Biochemist: Which surface does the binder cover? The target is a glutaredoxin family protein, and the binder is a 90-residue miniprotein.

Target: MTVTVYSTPTCPYCKLAKTFLKEHKIAFTDIDVSADSEKSEEMIKKTGQMGVPVIEIGDETIIGYDEKKMRKALGIK

Starting binder: GYTIKELIIKLRKVIVETVKEEKGGFEEIENVEEYEENPEKLPQEVSQQFYGLEILEVRAKKKGKTEVSEKELKIYQKMMKREIERILNQ

Structure prediction before any mutation:
Amino acid sequence: MTVTVYSTPTCPYCKLAKTFLKEHKIAFTDIDVSADSEKSEEMIKKTGQMGVPVIEIGDETIIGYDEKKMRKALGIK
Amino acid sequence: GYTIKELIIKLRKVIVETVKEEKGGFEEIENVEEYEENPEKLPQEVSQQFYGLEILEVRAKKKGKTEVSEKELKIYQKMMKREIERILNQ
């Protein structure tokens, strides 16, 4: 199961999402979309919007920090 | 013209002012920096847009664009205001 976080360094909800993943010992890739135009364009194409964070868990894409959706996608309570 | 950094700052100001308008001037946030220190004062979906603006600089760099005109700025500001109003009134 692959987990990817599209984030910017200063985004508080991006920090919360990454902290949640770390606390549950979930490995993830952190992509700084403010530094990588190809990845930012990929995020925008997938979601139709520029907002961060965007969290991909397997085939599911979660827009924004949504702990309930993240728990469901990760299979944790 | 305005640099992309200036555009981002001005758009963030539009976000904060629009939230204040929609809350009837009740919100105590005075400026962009206060939100960064108190992130809970903006709804998350608004915060998503606020921080997503950081993408604009890397996109402009890829296209070799260093500035926006006054006309372009006003269009961006109008679009940003409308999007925030949509978020707050949905």

Structural biologist: Mainly through its third helix, it covers the target's Thr8 to Tyr13, Val33 to Ile44, Met50 to Val52, and Gly64 and Tyr65. Every structure and outcome here is computed, with nothing measured in a lab. Mutations are always in the binder, and each variant is compared with the template, the best design so far.

Biochemist: Would p.Gly52Ala/p.Ile55Lys bind less well than the starting template?

Structural biologist: Yes, far less well by prediction, with no reliable placement on the target. Binder Gly52 grazes target Met50, Gly51 and Val52, while Ile55 rests against target Val33, Ser40 and Met50. A methyl may crowd the first site, or a charge may be costly to bury in the second.

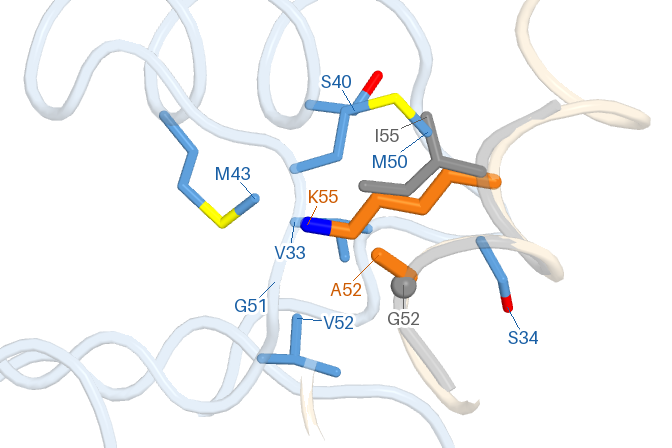
p.Gly52Ala/p.Ile55Lys overlaid on the template's pose near target Val33, Ser40 and Met50, with old side chains gray, new ones orange and target residues blue. In every panel, a dashed line is a polar contact in that particular model; the text follows the consensus of the predictions, so the two can differ.

Biochemist: Where does p.Ser47His/p.Lys62Thr land?

Structural biologist: Below the template in predicted binding. His47 adds target Pro12 to serine's contact with Tyr13, and Thr62 gains a hydrogen bond to target Ser37. But binder Pro39 loses target Pro12, and binder Arg59 loses target Ile44, so the local gains may come at their neighbours' expense.

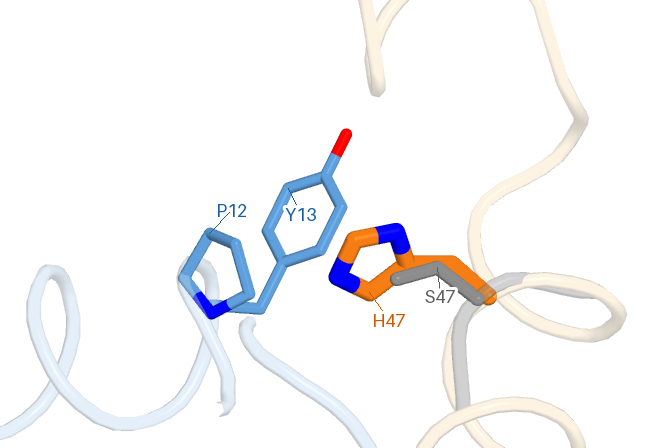
p.Ser47His beside target Pro12 and Tyr13.

Biochemist: Is p.Gln49Asn/p.Ile55Gln positive, negative or null for affinity?

Structural biologist: Positive, the prediction says, and it becomes the template. Gln55 keeps isoleucine's contacts with target Val33 and Ser40, and trades packing against target Met50 for hydrogen bonds to its backbone and to Ser40. Binder Arg59 also bonds to that serine. Binder position 49 only brushes the target either way, so an amide satisfying polar groups from position 55 is the likelier cause, though it isn't isolated.

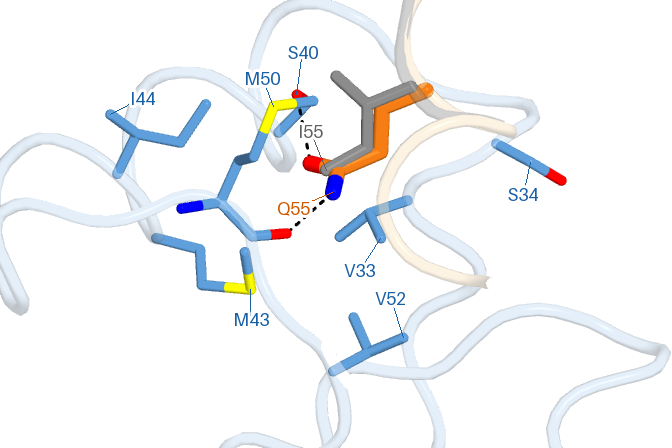
p.Ile55Gln among target Val33, Ser40 and Met50.

Biochemist: Does p.Ser47Ala/p.Arg59Leu bring stronger binding?

Structural biologist: No, modelled binding about matches the template, which stays. Ala47 still touches target Tyr13. Leu59 gives up arginine's hydrogen bond to target Ser40 and contact with Ile44, lying instead along Ser37, Ser40 and Glu41. Binder Lys62 gains a salt bridge to that glutamate, perhaps compensating.

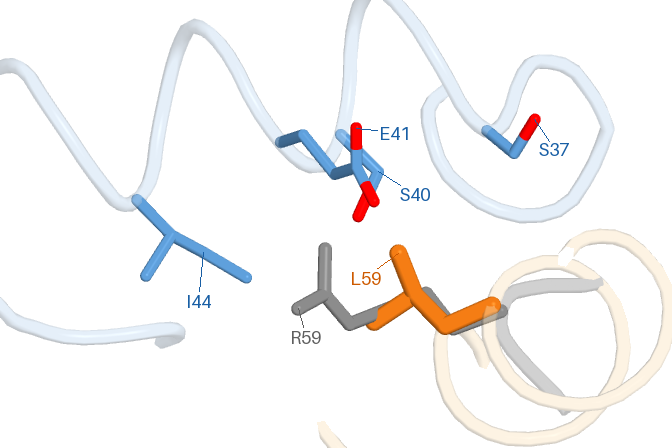
p.Arg59Leu near target Ser37, Ser40, Glu41 and Ile44.

Biochemist: Would p.Lys65Ile/p.Ile75Lys/p.Ile84Met bind less well?

Structural biologist: No, about as well in the prediction, so nothing is carried forward. Binder position 65 is in a loop, 75 and 84 are in the fourth helix, and none touches the target consistently, before or after.

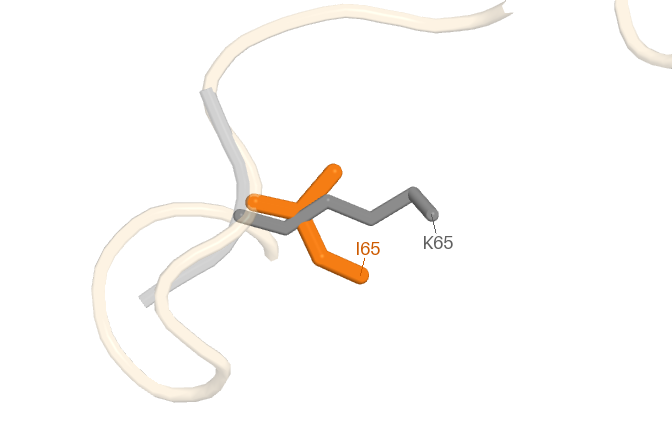
p.Lys65Ile, with no target residue close enough to draw.

Biochemist: Where does p.Gly24Pro/p.Pro39Phe/p.Arg59Leu land?

Structural biologist: Above the template in predicted binding, so all three are kept. Phe39, in the binder's second helix, reaches target Tyr13 as well as Pro12, surfaces that suit an aromatic ring. Leu59 lies against target Ser40 and Glu41, and the salt bridge from binder Lys62 appears again. Pro24 sits in a loop off the interface. Binder Gln48 loses target Gly64 and Val52, including a backbone hydrogen bond. No single mutation can take the credit.

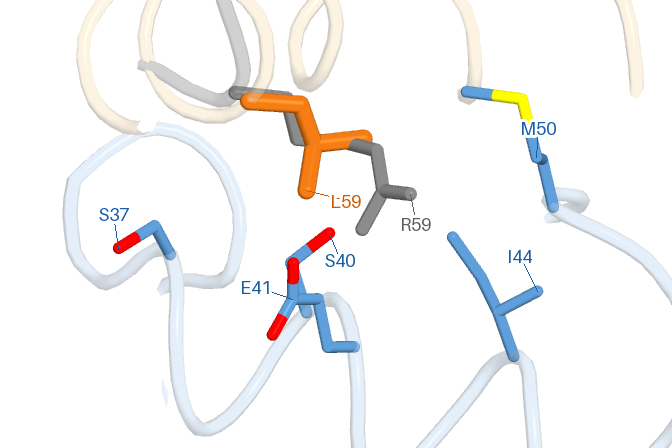
p.Arg59Leu beside target Ser40, Glu41 and Ile44.

Biochemist: How would you rate p.Ser47Ala/p.Glu83Leu for affinity?

Structural biologist: Negative, going by the prediction. Ala47 retains target Tyr13, Leu83 just brushes target Gln49, and binder Gln48 recovers its lost contacts. The contacts don't explain the drop.

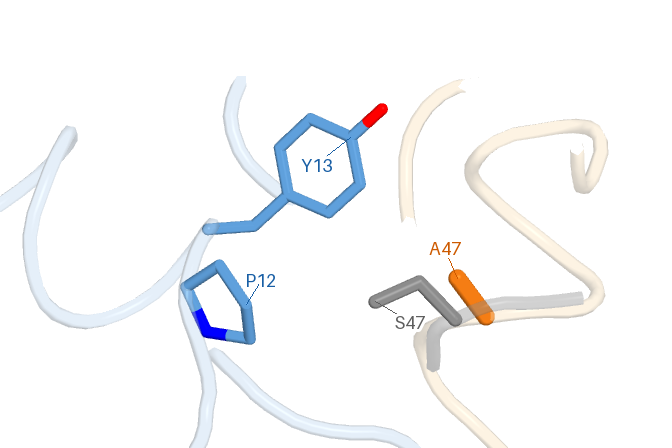
p.Ser47Ala next to target Pro12 and Tyr13.

Biochemist: Does p.Thr3Ser/p.Glu83Leu strengthen binding?

Structural biologist: No, computed binding stays level, and the template stands. Neither position holds a target contact, and binder Gln48 recovers the same contacts again. Since Leu83 is tolerated here, losing the Ser47 hydroxyl looks the likelier cause of the previous drop, although Ala47 showed no net cost alongside Leu59.

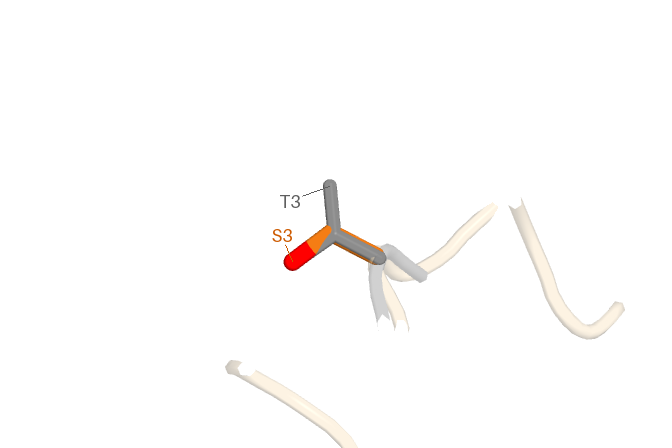
p.Thr3Ser, with no target residue near enough to show.

Biochemist: Would p.Gln48Arg/p.Gln55His bind less well?

Structural biologist: Yes, it is predicted to. Arg48 spreads from target Gly51 onto Val52, Ile63 and Gly64. His55 keeps both of glutamine's hydrogen bonds and adds packing against target Ile44 and Met50. The larger groups may fit awkwardly, but the contacts themselves reveal no penalty.

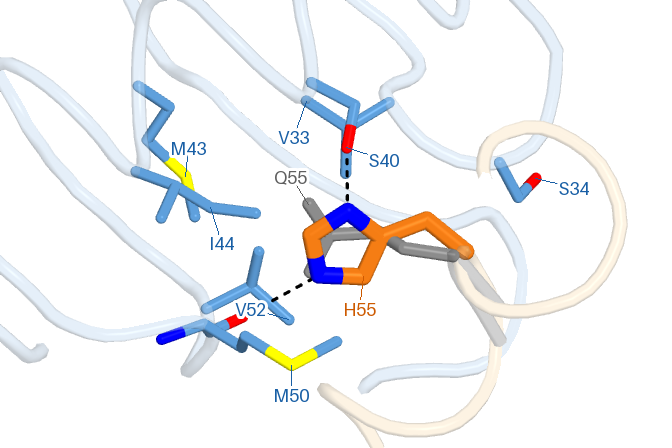
p.Gln55His among target Val33, Ser40, Ile44 and Met50.

Biochemist: Where does p.Leu56Ile/p.Leu59Thr land?

Structural biologist: Far below the template, with the predicted binding mode left uncertain. Binder Leu56 normally meets target Met50, and Leu59 meets target Ser40 and Glu41. Both replacements branch at the beta carbon, which suits a helix less well and may alter their reach.

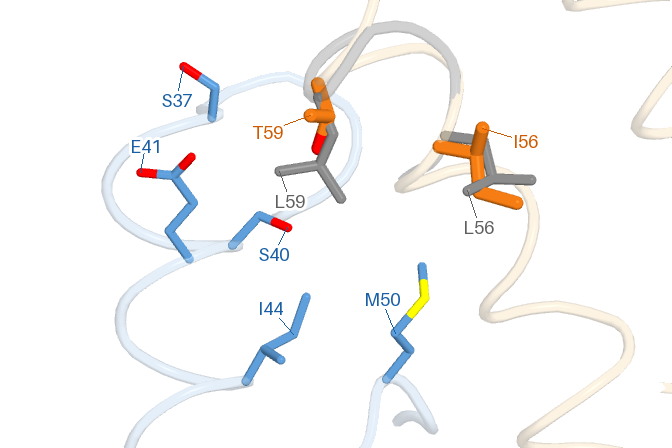
p.Leu56Ile/p.Leu59Thr laid onto the template's pose near target Ser40, Glu41 and Met50.

Biochemist: Is p.Gln48His/p.Lys62Arg positive, negative or null?

Structural biologist: Negative for predicted affinity. His48 adds target Val52 and Gly64, with a backbone hydrogen bond to the valine, while binder Gln44 loses Gly64. Arg62 hydrogen-bonds to target Ser37 and touches Glu38 and Glu41, but lacks lysine's salt bridge to Glu41. That loss may matter: keeping a charge doesn't guarantee keeping its pairing.

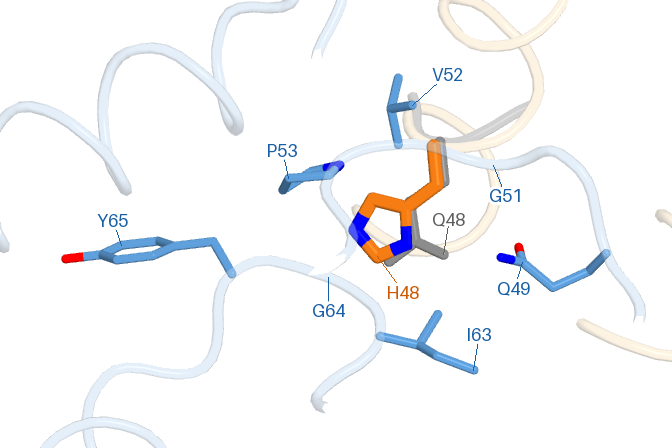
p.Gln48His near target Gly51, Val52 and Gly64.

Biochemist: Does p.Gln44Arg/p.Gly52Glu/p.Lys62Arg give stronger binding?

Structural biologist: No, predicted binding weakens sharply, and the complex has no dependable geometry. In the template, binder Gln44 lies against target Tyr13, Gly64 and Tyr65, hydrogen-bonding to the Tyr65 backbone. Arginine could disrupt that, and Glu52 puts bulk and charge where glycine skims target Met50 and Val52. Arg62 still allowed a defined complex in the previous variant, so I suspect the other two more.

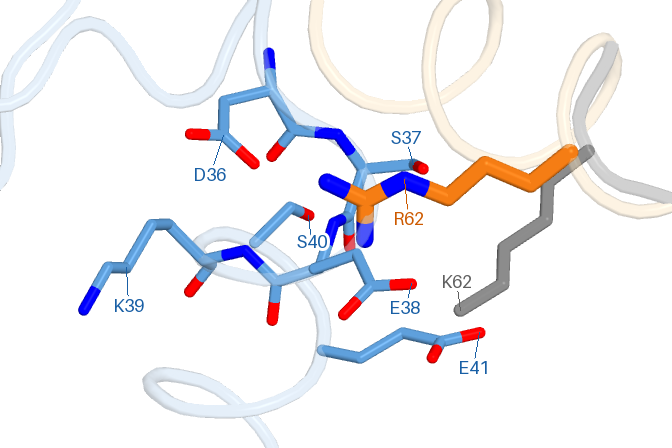
p.Lys62Arg superimposed on the template's pose near target Ser37, Glu38 and Glu41.

Biochemist: Would p.Gln55Glu/p.Leu56Phe bind less well?

Structural biologist: Yes, much less well in the model, which can't place it with confidence. Glutamate resembles glutamine in shape but lacks the amide hydrogens to donate to a backbone carbonyl, so it may lose the bond to target Met50 while burying a charge. Phe56 may also be too bulky where leucine touches that methionine.

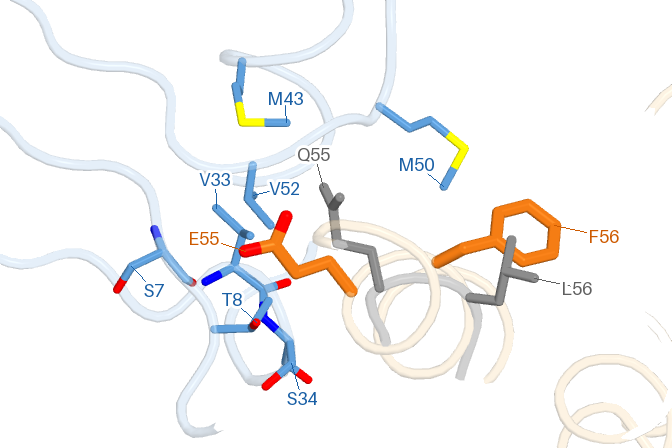
p.Gln55Glu/p.Leu56Phe overlaid on the template's pose near target Val33, Met50 and Val52.

Biochemist: Where does p.Val58Asn/p.Leu59Tyr land?

Structural biologist: Far below the template in predicted binding. Asn58 swaps valine's packing against target Ser34, Asp36 and Ser37 for a hydrogen bond to the Ser34 backbone. Tyr59 leaves target Ser40 and Glu41 and only skims Ile44, while binder Gln55 no longer nestles against Ser40. The new bond apparently can't repay the lost fit.

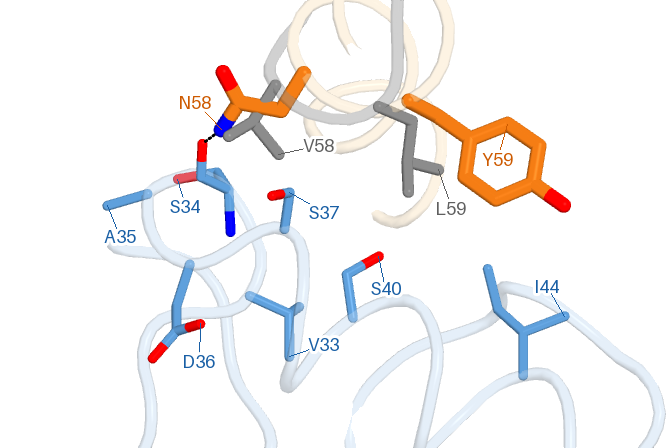
p.Val58Asn/p.Leu59Tyr near target Ser34, Ser37, Ser40 and Ile44.

Biochemist: How do you rate p.Phe39Ile/p.Gln48Ser?

Structural biologist: Negative for computed affinity. Ile39 still touches target Pro12 and Tyr13, and Ser48 keeps target Gly51 while gaining a hydrogen bond to the Val52 backbone. The contacts offer no clear cause, though every variant replacing binder Gln48 so far has fallen behind.

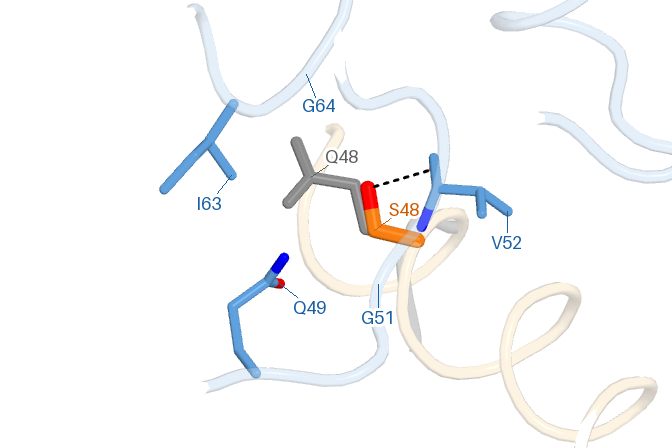
p.Gln48Ser beside target Gly51 and Val52.

Biochemist: Does p.Phe39Pro/p.Glu85Arg strengthen binding?

Structural biologist: No, expected binding matches the template, which is retained. The restored proline touches both target Pro12 and Tyr13, so the aromatic ring seems dispensable. Arg85, in the fourth helix, makes no lasting target contact. Binder Glu36 picks up target Thr10 and binder Gln48 regains target Val52, while binder Gln44 loses target Gly64.

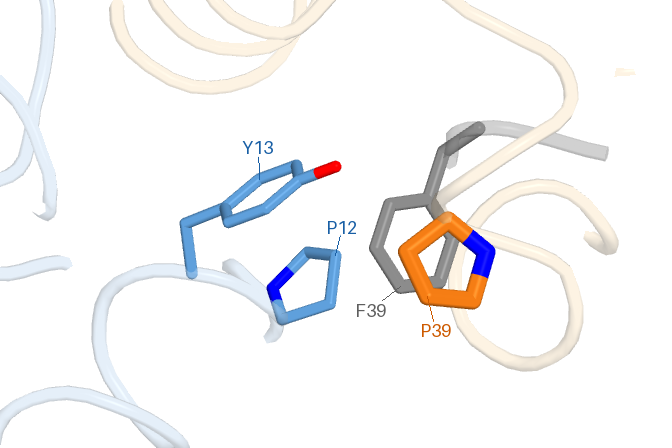
p.Phe39Pro against target Pro12 and Tyr13.

Biochemist: Would p.Lys65Ile/p.Glu85Arg bind less well?

Structural biologist: No, it is predicted to bind better, and becomes the template. Neither position contacts the target steadily, though binder Gln55 now also rests against target Met50. Each mutation appeared earlier in a neutral variant. An indirect effect through the binder's fold is possible, but the contacts leave the gain largely unexplained.

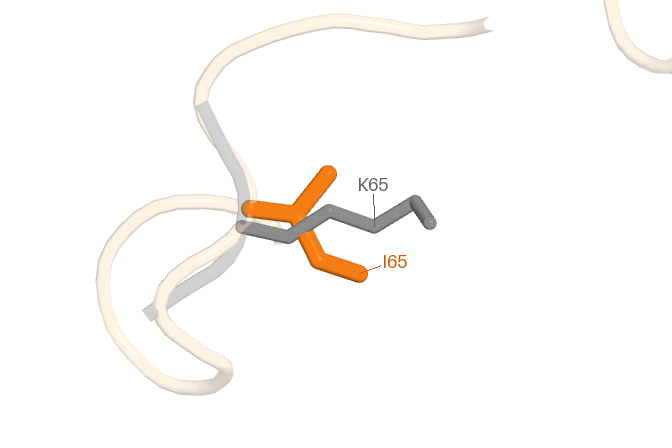
p.Lys65Ile, with no target residue within drawing range.

Biochemist: Where does p.Glu40Tyr/p.Lys62Glu land?

Structural biologist: Below the template, by prediction. Where binder Glu40 only grazed target Tyr13, Tyr40 lies against both Tyr13 and Leu16, but binder Phe39 loses target Pro12 and Tyr13. Glu62 keeps target Ser37 and forfeits the salt bridge to Glu41, bringing negative charge to an acidic patch. Either change could account for the decline.

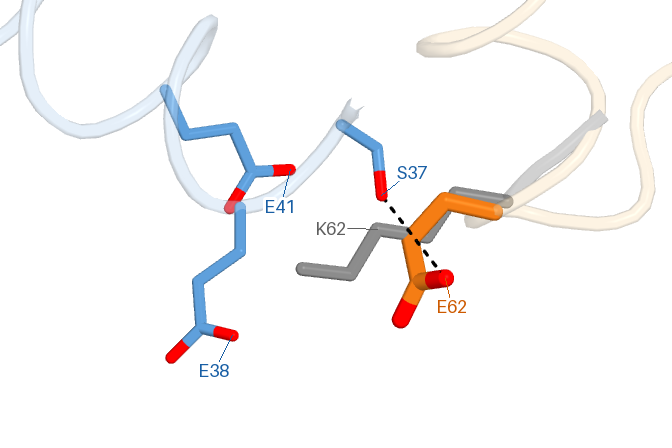
p.Lys62Glu near target Ser37, Glu38 and Glu41.

Biochemist: Which design is best overall?

Structural biologist: The one carrying p.Gly24Pro/p.Pro39Phe/p.Gln49Asn/p.Ile55Gln/p.Arg59Leu/p.Lys65Ile/p.Glu85Arg. It is predicted to bind far better than the start, with a confidently modelled interface.

Final binder: GYTIKELIIKLRKVIVETVKEEKPGFEEIENVEEYEENFEKLPQEVSQNFYGLEQLEVLAKKKGITEVSEKELKIYQKMMKREIRRILNQ

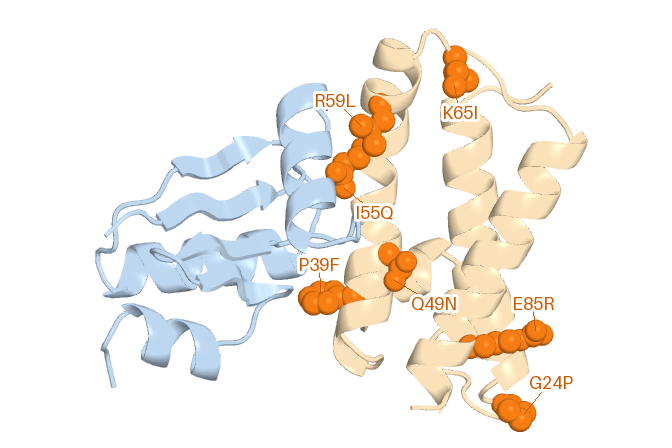
The whole final complex, with the target pale blue, the binder pale orange and side chains that differ from the start as orange spheres.

Biochemist: So what does this target want from a binder?

Structural biologist: The predictions favor a closely fitted helix with a neutral amide at binder position 55, hydrogen-bonding to target Ser40 and the Met50 backbone. Around it they favor moderate hydrophobic side chains: binder Leu56 on target Met50, Val58 on target Ser34 to Ser37, and Leu59 on target Ser40 and Glu41. Binder Lys62 supplies the positive partner for Glu41.

Toward the helix's other end, they favor binder Gln44 at the target Tyr65 backbone, a small Ser47 against target Tyr13, and Gln48 over target Gly51. Binder Phe39 or Pro39 can cover target Pro12 and Tyr13. Binder Tyr51 lies across target Thr10 to Pro12, and Glu54 hydrogen-bonds to target Thr8 and Thr10, though neither was varied.

They disfavor enlarging binder Gly52, charging position 55, reshaping the side chains at 56 and 58, putting threonine or tyrosine at 59, and replacing Gln48 or Lys62. Those changes all came in combinations, so individual blame is an inference. Extra contacts alone are a poor guide, since several variants gain them and still lose predicted affinity.